# Fitting a minibinder to the cell wall protein PhiA

The surface this binder covers on PhiA, a cell wall protein from Psathyrellaceae, combines a largely hydrophobic patch of strands with loops offering an aromatic ring and several polar groups. The binder is a helical protein of 73 residues.

Target sequence: MKPSTLLSGLIALVPSLVHGVTVPGGDTPLFYLVASGPDSAGVNFLPVRLHGGSIQSVLTGTGPIAKYYFRQGQLVALDPNYPDGTLNWRPLVNTLQTGTATCATYGQFSNVLGASTNKCASYNSFYLEANPENSQLGSRLTFNWQGGFYVCGTAKEVWYKVSSSDGPGDCTPIQLYTVPVVE

Starting binder: MSEEKKKEVYEKAKKVAKYYDLELSEEELQDIAELPSRGYLKIYLYQIAIERGSEEDAHKLYNLFKSIKNLFQ

Predicted structure:
Amino acid sequence: MKPSTLLSGLIALVPSLVHGVTVPGGDTPLFYLVASGPDSAGVNFLPVRLHGGSIQSVLTGTGPIAKYYFRQGQLVALDPNYPDGTLNWRPLVNTLQTGTATCATYGQFSNVLGASTNKCASYNSFYLEANPENSQLGSRLTFNWQGGFYVCGTAKEVWYKVSSSDGPGDCTPIQLYTVPVVE
Amino acid sequence: MSEEKKKEVYEKAKKVAKYYDLELSEEELQDIAELPSRGYLKIYLYQIAIERGSEEDAHKLYNLFKSIKNLFQ
Repeated sequence: MKPSTLLSGLIALVPSLVHGVTVPGGDTPLFYLVASGPDSAGVNFLPVRLHGGSIQSVLTGTGPIAKYYFRQGQLVALDPNYPDGTLNWRPLVNTLQTGTATCATYGQFSNVLGASTNKCASYNSFYLEANPENSQLGSRLTFNWQGGFYVCGTAKEVWYKVSSSDGPGDCTPIQLYTVPVVE
Repeated sequence: MSEEKKKEVYEKAKKVAKYYDLELSEEELQDIAELPSRGYLKIYLYQIAIERGSEEDAHKLYNLFKSIKNLFQ
């Protein structure tokens, strides 16, 4: 029998779960988001990356892997050139205005620097749903509407939709799971 | 997990990684063999996928996950 006692060797055997990275003012350590979905979508184990500067969220390409945290209950994305957290982007569901005082229930999972001029942009509804077996097994990112995340098109853009038939027609439902940033 | 089971996981992970041309270090293989559940396996392999930063390795790691996950609870 191996006498090894990396015991609760559990934590030591999954190094990413042992050492979180924080920035000043964060409610949580930094985390990546990793996609899970049907095999046919080809997204499993792919992280969310930044594209178009830091505006778009995509699952392919060579852009920086996005890093997130929560600050005062709001999701925050790091600017990849400011890893110390001194410049941050604000993640949102970037919906369109569909009439006087009405907004769509779908949009890109995007980022803005500062405030958006889109009055329909939604920021304050992101939450983490902890893994019910063990919170260290990664949390699922949720948005407080009755919908889900999708990957769309050959660029593998990340969208949120309440109805699967809204927005781009070439989308597949996905889930986004947190993975701790470790040093 | 019994030592016999850990050895089974280690050997299967090594074999599957070779099949997919996925480089895993001896330390990574030993870590995989010590993981207590399918959930911990998934998170561990997610972390490797992030660290390597390549879509190709992410796909290979997913194939590894699919191939060995049934050895875990």

At the start, the binder's third and fourth helices surround target F45, and the third also covers target Y32, V34 and V179. Each variant is compared with the reference, meaning the best design so far. All structures and outcomes here are computed predictions, not measurements.

## 1. Y46K

Problem: Which is predicted to bind more tightly, the Y46K variant or the reference?

Solution: The reference, by far. In helix 3, binder Y46 rests against target V34, F45 and V179. With lysine there, the binder cannot be placed reliably. Trading a broad ring for a charged chain plausibly costs too much packing in this sequence.

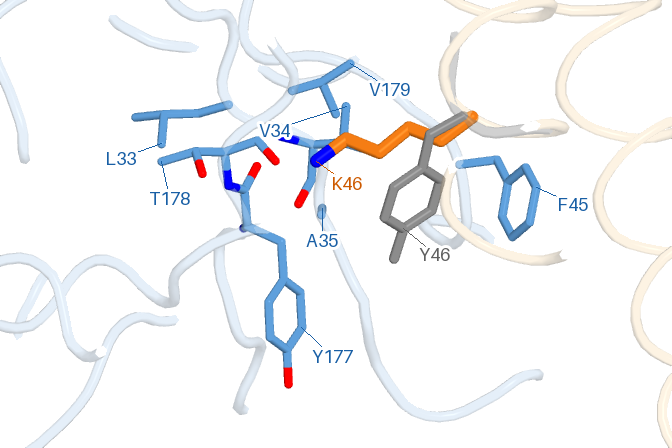
Y46K laid onto the earlier pose, with the old side chain gray, the new one orange, and target residues including V34, F45 and V179 blue. Only one of the repeated predictions is pictured each time, with dashes for its possible hydrogen bonds; the description keeps to bonds found in a majority of the models.

## 2. L35N

Problem: Should L35N count as a predicted downgrade?

Solution: No, it is a large upgrade and becomes the reference. Neither side chain at this loop position holds a steady target contact, but the pose shifts. Binder S37 gains a hydrogen bond to target Q136, while binder K42 and I50 reach target F45 and V179, respectively. Binder Y40 releases target N134 and L137, and I50 leaves target P47. The benefit appears indirect, perhaps arising from the loop's shape.

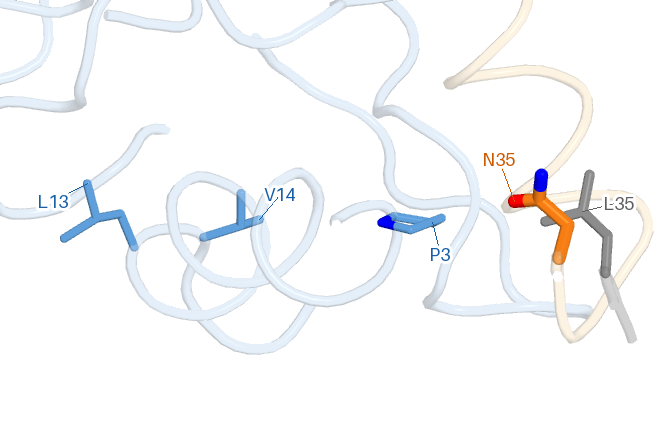
L35N, shown with target P3, L13 and V14.

## 3. A58P/Y62F/K66Y

Problem: Does A58P/Y62F/K66Y weaken or strengthen the modelled grip?

Solution: It weakens it greatly, leaving no dependable pose. In the reference's helix 4, A58 touches target F45, Y62 hydrogen-bonds to target D39, and K66 forms a salt bridge with that same aspartate. The changes remove the hydroxyl and the positive charge, and proline tends to disrupt helices. Any of these could contribute.

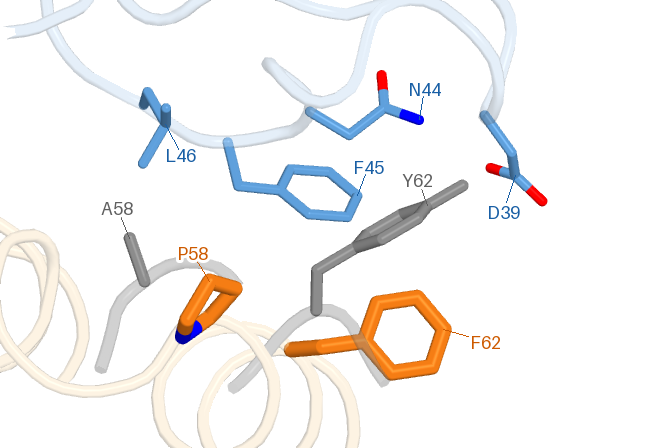
Y62F and A58P, with target D39, N44, F45 and L46.

## 4. D31E

Problem: Is the D31E variant expected to bind worse?

Solution: No, about equally, so the reference stays. Neither acidic side chain in helix 2 engages the target consistently. The hydrogen bond from binder S37 to target Q136 disappears, suggesting that it contributes little.

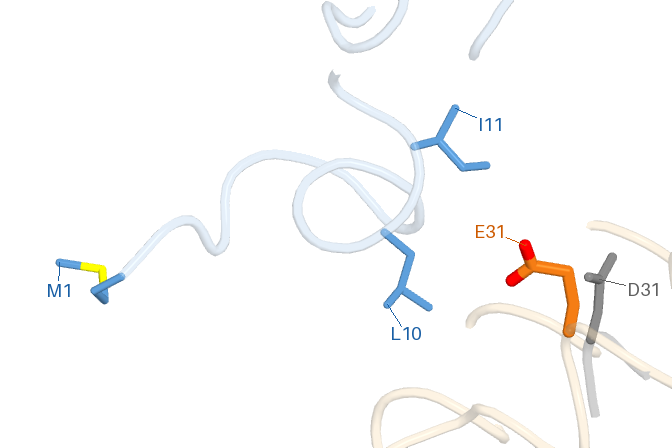
D31E, shown with target M1, L10 and I11.

## 5. G53Y

Problem: Between G53Y and the reference, which has the tighter predicted binding?

Solution: The reference, by a wide margin. Binder G53, in the loop between helices 3 and 4, makes a backbone hydrogen bond to target R49. Tyrosine instead leans on target I65, and the pose shifts. Glycine allows backbone angles that other residues resist, which this turn may need.

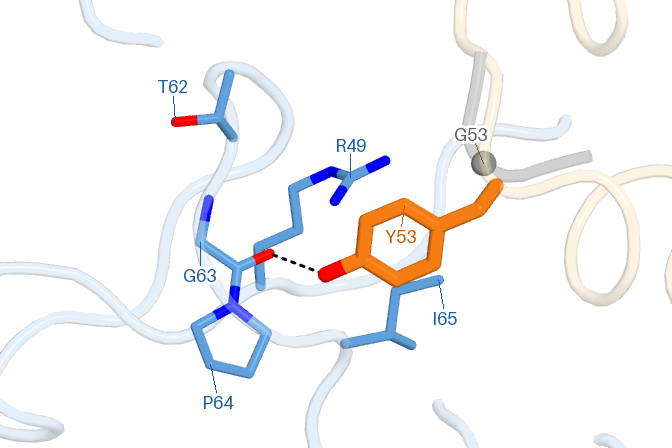
G53Y, with target residues including R49, P64 and I65.

## 6. D31R/Y46F/L61F

Problem: Is D31R/Y46F/L61F a step down in the predictions?

Solution: Yes, a large one. Both new phenylalanines keep their predecessors' partners, and binder R31 only grazes target E183. Yet the pose moves: binder I43 and Q47 gain contacts, including target P180 and V182, while binder K42 and L45 leave target F45. Loosening the enclosure of that ring may explain the loss, though no single change can be blamed.

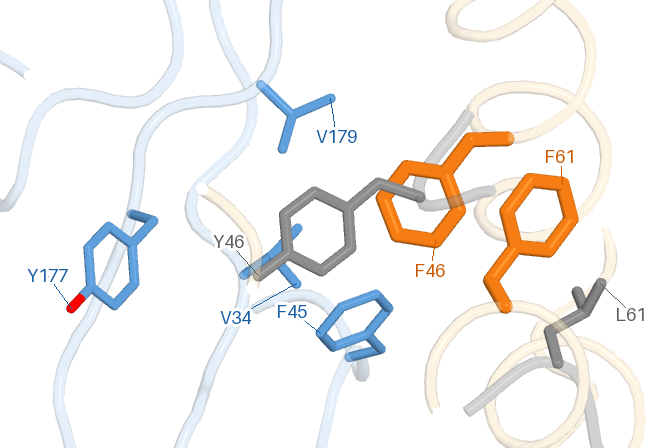
Y46F and L61F, with target V34, F45, Y177 and V179.

## 7. E34D/S37N

Problem: Does E34D/S37N loosen or tighten the predicted hold?

Solution: It loosens it sharply, and the binder's placement becomes uncertain. Binder E34 in helix 2 has no lasting target contact, while S37 in the following loop hydrogen-bonds to target Q136. Variant 4 loses that bond harmlessly, so the contacts do not explain this result.

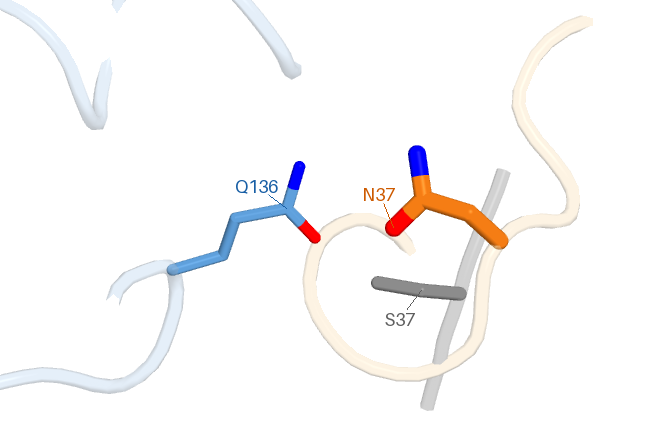
S37N laid onto the earlier pose, with target Q136.

## 8. L45F/E55M

Problem: Is L45F/E55M predicted to bind worse?

Solution: Yes, much worse, with no reliable pose. Binder L45 in helix 3 sits against target F45, and binder E55 in helix 4 touches target L46 and hydrogen-bonds to target T60. Methionine is a poor substitute in that bond, and phenylalanine may crowd the target's ring.

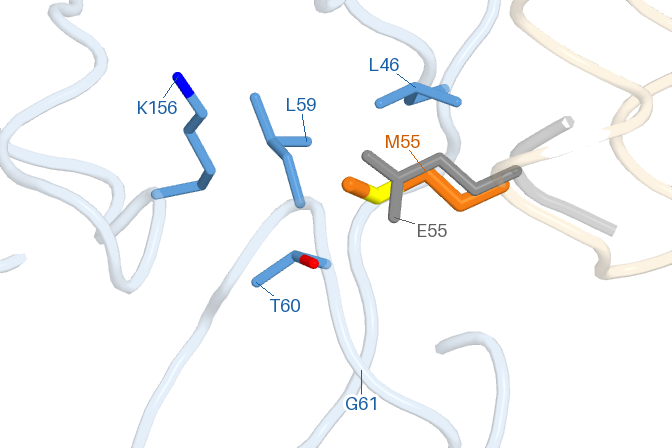
E55M, with target residues including L46, T60 and K156.

## 9. L29I/D31E/Y46K

Problem: Compare L29I/D31E/Y46K with the reference: which is modelled to bind more tightly?

Solution: The variant, and all three changes carry forward. Binder K46 now lies against target V34, F45 and V179, as tyrosine does, presumably using its hydrocarbon stem. In helix 2, I29 has no steady target contact and E31 just brushes target L6. Binder I50 regains target P47.

Alone, Y46K is very damaging and D31E is neutral. Here the lysine is accompanied by I29, E31 and N35, so its effect seems to depend on the surrounding sequence.

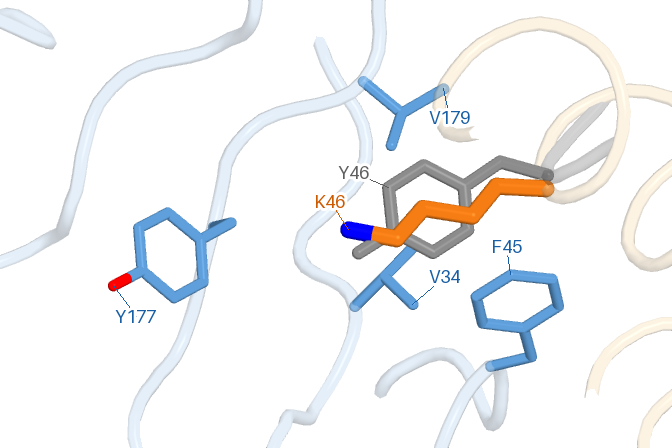
Y46K, with target V34, F45, Y177 and V179.

## 10. A33V/N35L/F65W

Problem: Should A33V/N35L/F65W be considered a computed downgrade?

Solution: Yes, a severe one. Binder positions 33 and 35 have no regular target partner before or after, and W65 in helix 4 still meets target F45. Binder Y40 gains target L137, while I50 loses target P47. These modest differences neither explain the drop nor identify its source.

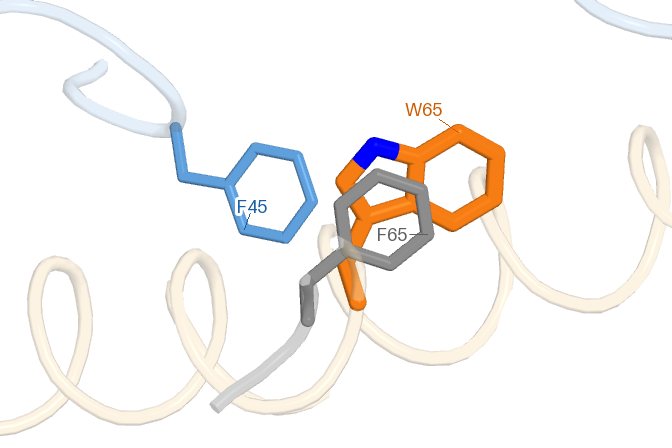
F65W, shown with target F45.

## 11. N35L/E51K

Problem: Does N35L/E51K weaken or strengthen the predicted grip?

Solution: It strengthens it, and this variant becomes the reference. Neither loop position 35 nor position 51 in helix 3 contacts the target steadily, but binder Q47 gains packing against target V182. The charge reversal might help electrostatically, though it is not tested alone. Leucine's return shows that asparagine at 35, so helpful earlier, is not required in this combination.

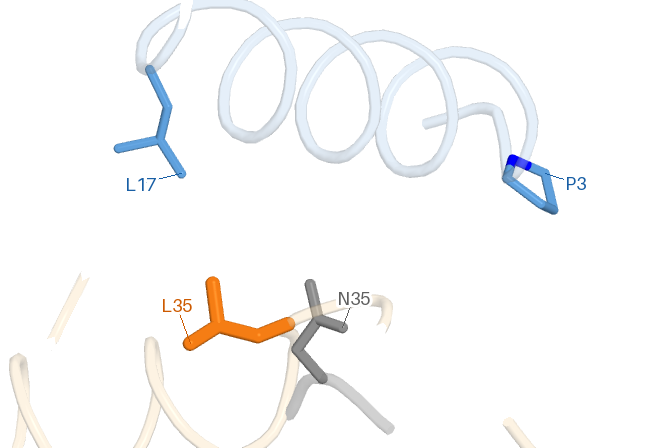
N35L, shown with target P3 and L17.

## 12. E34D/Y40A/I50K

Problem: Is E34D/Y40A/I50K expected to bind less well?

Solution: Yes, far less well, and no convincing pose emerges. In the reference, binder Y40 hydrogen-bonds to target N134 and touches L137, while binder I50 nestles among target Y32, P47, I65 and V179. Alanine removes the ring and its hydroxyl, and lysine brings charge to a hydrophobic patch. Both are plausible causes, as is E34D, which also features in variant 7.

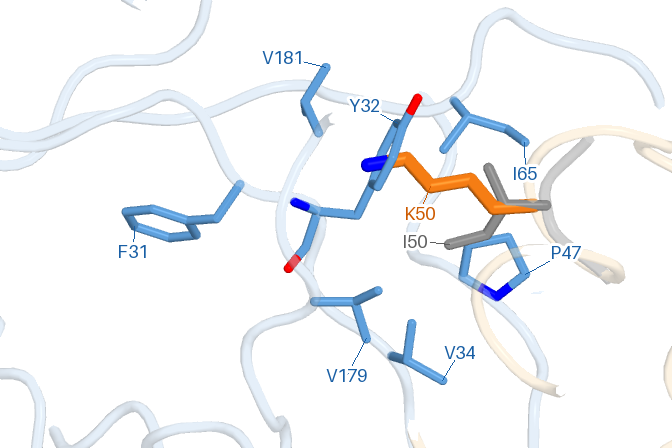
I50K laid onto the earlier pose, with target residues including Y32, P47, I65 and V179.

## 13. L45I

Problem: Which has the stronger computed binding, L45I or the reference?

Solution: Neither; they look equivalent, and the reference stays. Isoleucine keeps the contact with target F45, although binder L61 loses its own. A similarly sized hydrophobic side chain seems sufficient here.

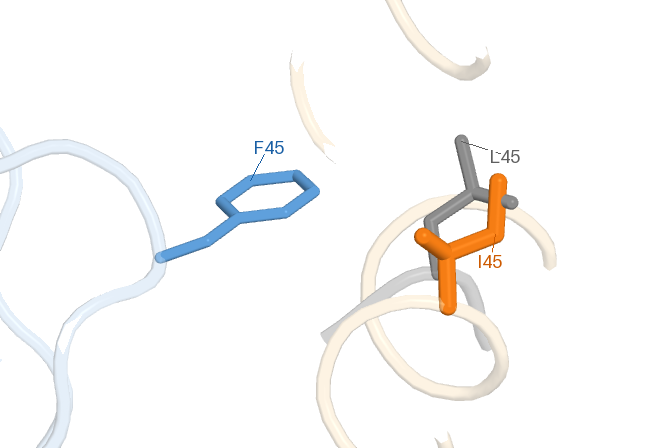
Binder L45I, shown with target F45.

## 14. Q47W/A58L

Problem: Does Q47W/A58L amount to a predicted downgrade?

Solution: Yes, a large one, with a different pose. Binder Q47 touches target V179 and V182 and hydrogen-bonds to the backbone of target P180, whereas W47 meets target L137. Binder position 58 moves from target F45 to Y32, V34 and P47. Both replacements are bulkier, so the original fit probably lacks room for one or both.

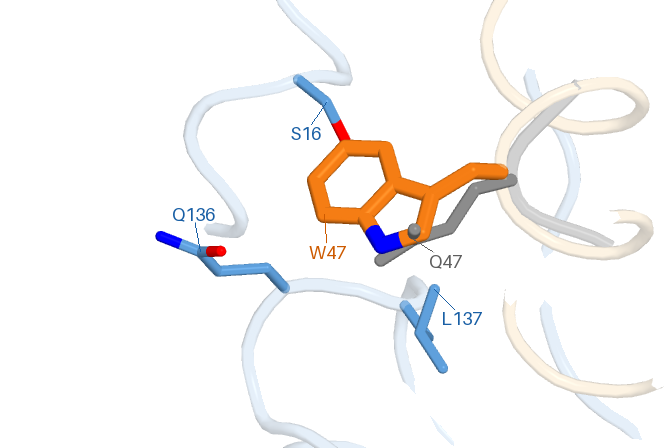
Q47W with the old binder laid onto the new pose, showing target S16, Q136 and L137.

## 15. I50V/F65W

Problem: Does I50V/F65W loosen or tighten the modelled grip?

Solution: Neither; it is essentially unchanged, and the reference stays. The shorter V50 loses target V179 but keeps Y32, P47 and I65, and binder W65 remains against target F45. Tryptophan is therefore tolerable here, which cautions against blaming it alone for variant 10.

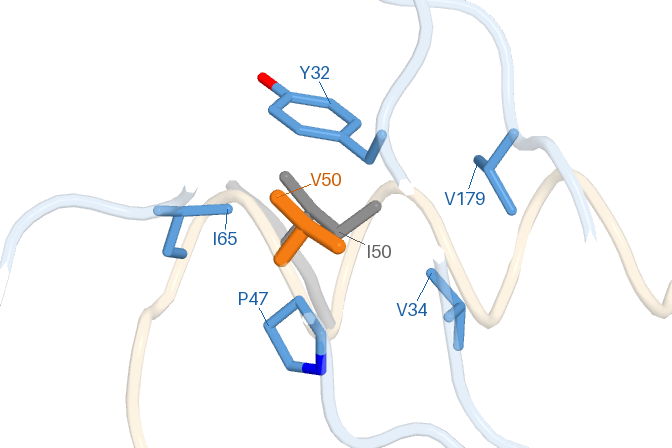
I50V, with target Y32, V34, P47, I65 and V179.

## 16. Y40N/K46Y

Problem: Is the Y40N/K46Y variant predicted to bind worse?

Solution: Yes, worse. Binder N40 lacks tyrosine's hydrogen bond to target N134 and scarcely reaches target L137. The restored Y46 keeps lysine's partners, while binder H59 loses target G42. The contacts point toward position 40, but the two changes are not separated.

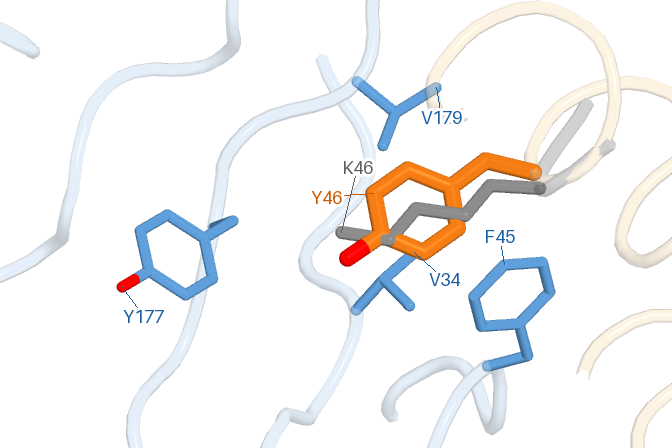
K46Y, with target V34, F45, Y177 and V179.

## What PhiA wants from a binder

The best design is variant 11, predicted to bind far better than the start and modelled with a confident interface. Its net changes are L29I/D31E/Y46K/E51K.

Final binder: MSEEKKKEVYEKAKKVAKYYDLELSEEEIQEIAELPSRGYLKIYLKQIAIKRGSEEDAHKLYNLFKSIKNLFQ

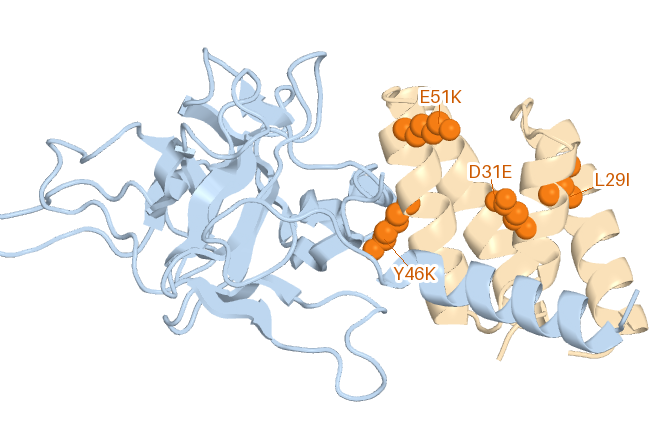
The final complex, with the target pale blue, the binder pale orange and side chains that differ from the start as orange spheres.

The predictions favor enclosing target F45 with nonpolar surface, supplied by binder L45, A58, L61, Y62 and F65 and probably the stems of K42 and K46. Binder position 45 accepts leucine or isoleucine, 65 can accept either phenylalanine or tryptophan, and 46 takes tyrosine or, in a suitable sequence, lysine. A branched hydrophobic residue at 50 suits the patch around target Y32 and P47, while binder I43 covers target L137.

Around this core, the favored design pairs binder Y40 with target N134, Q47 with the target P180 backbone, the G53 backbone with target R49, E55 with target T60, and Y62 and K66 with target D39.

The predictions argue against tyrosine at binder position 53. Less certainly, because the changes come in groups, they disfavor extra bulk at 45, 47 or 58, proline in helix 4, charge at 50 and a small residue at 40. Every improvement includes changes with no steady target contact, so the predictions also favor exploring beyond the interface and judging each change within its full sequence.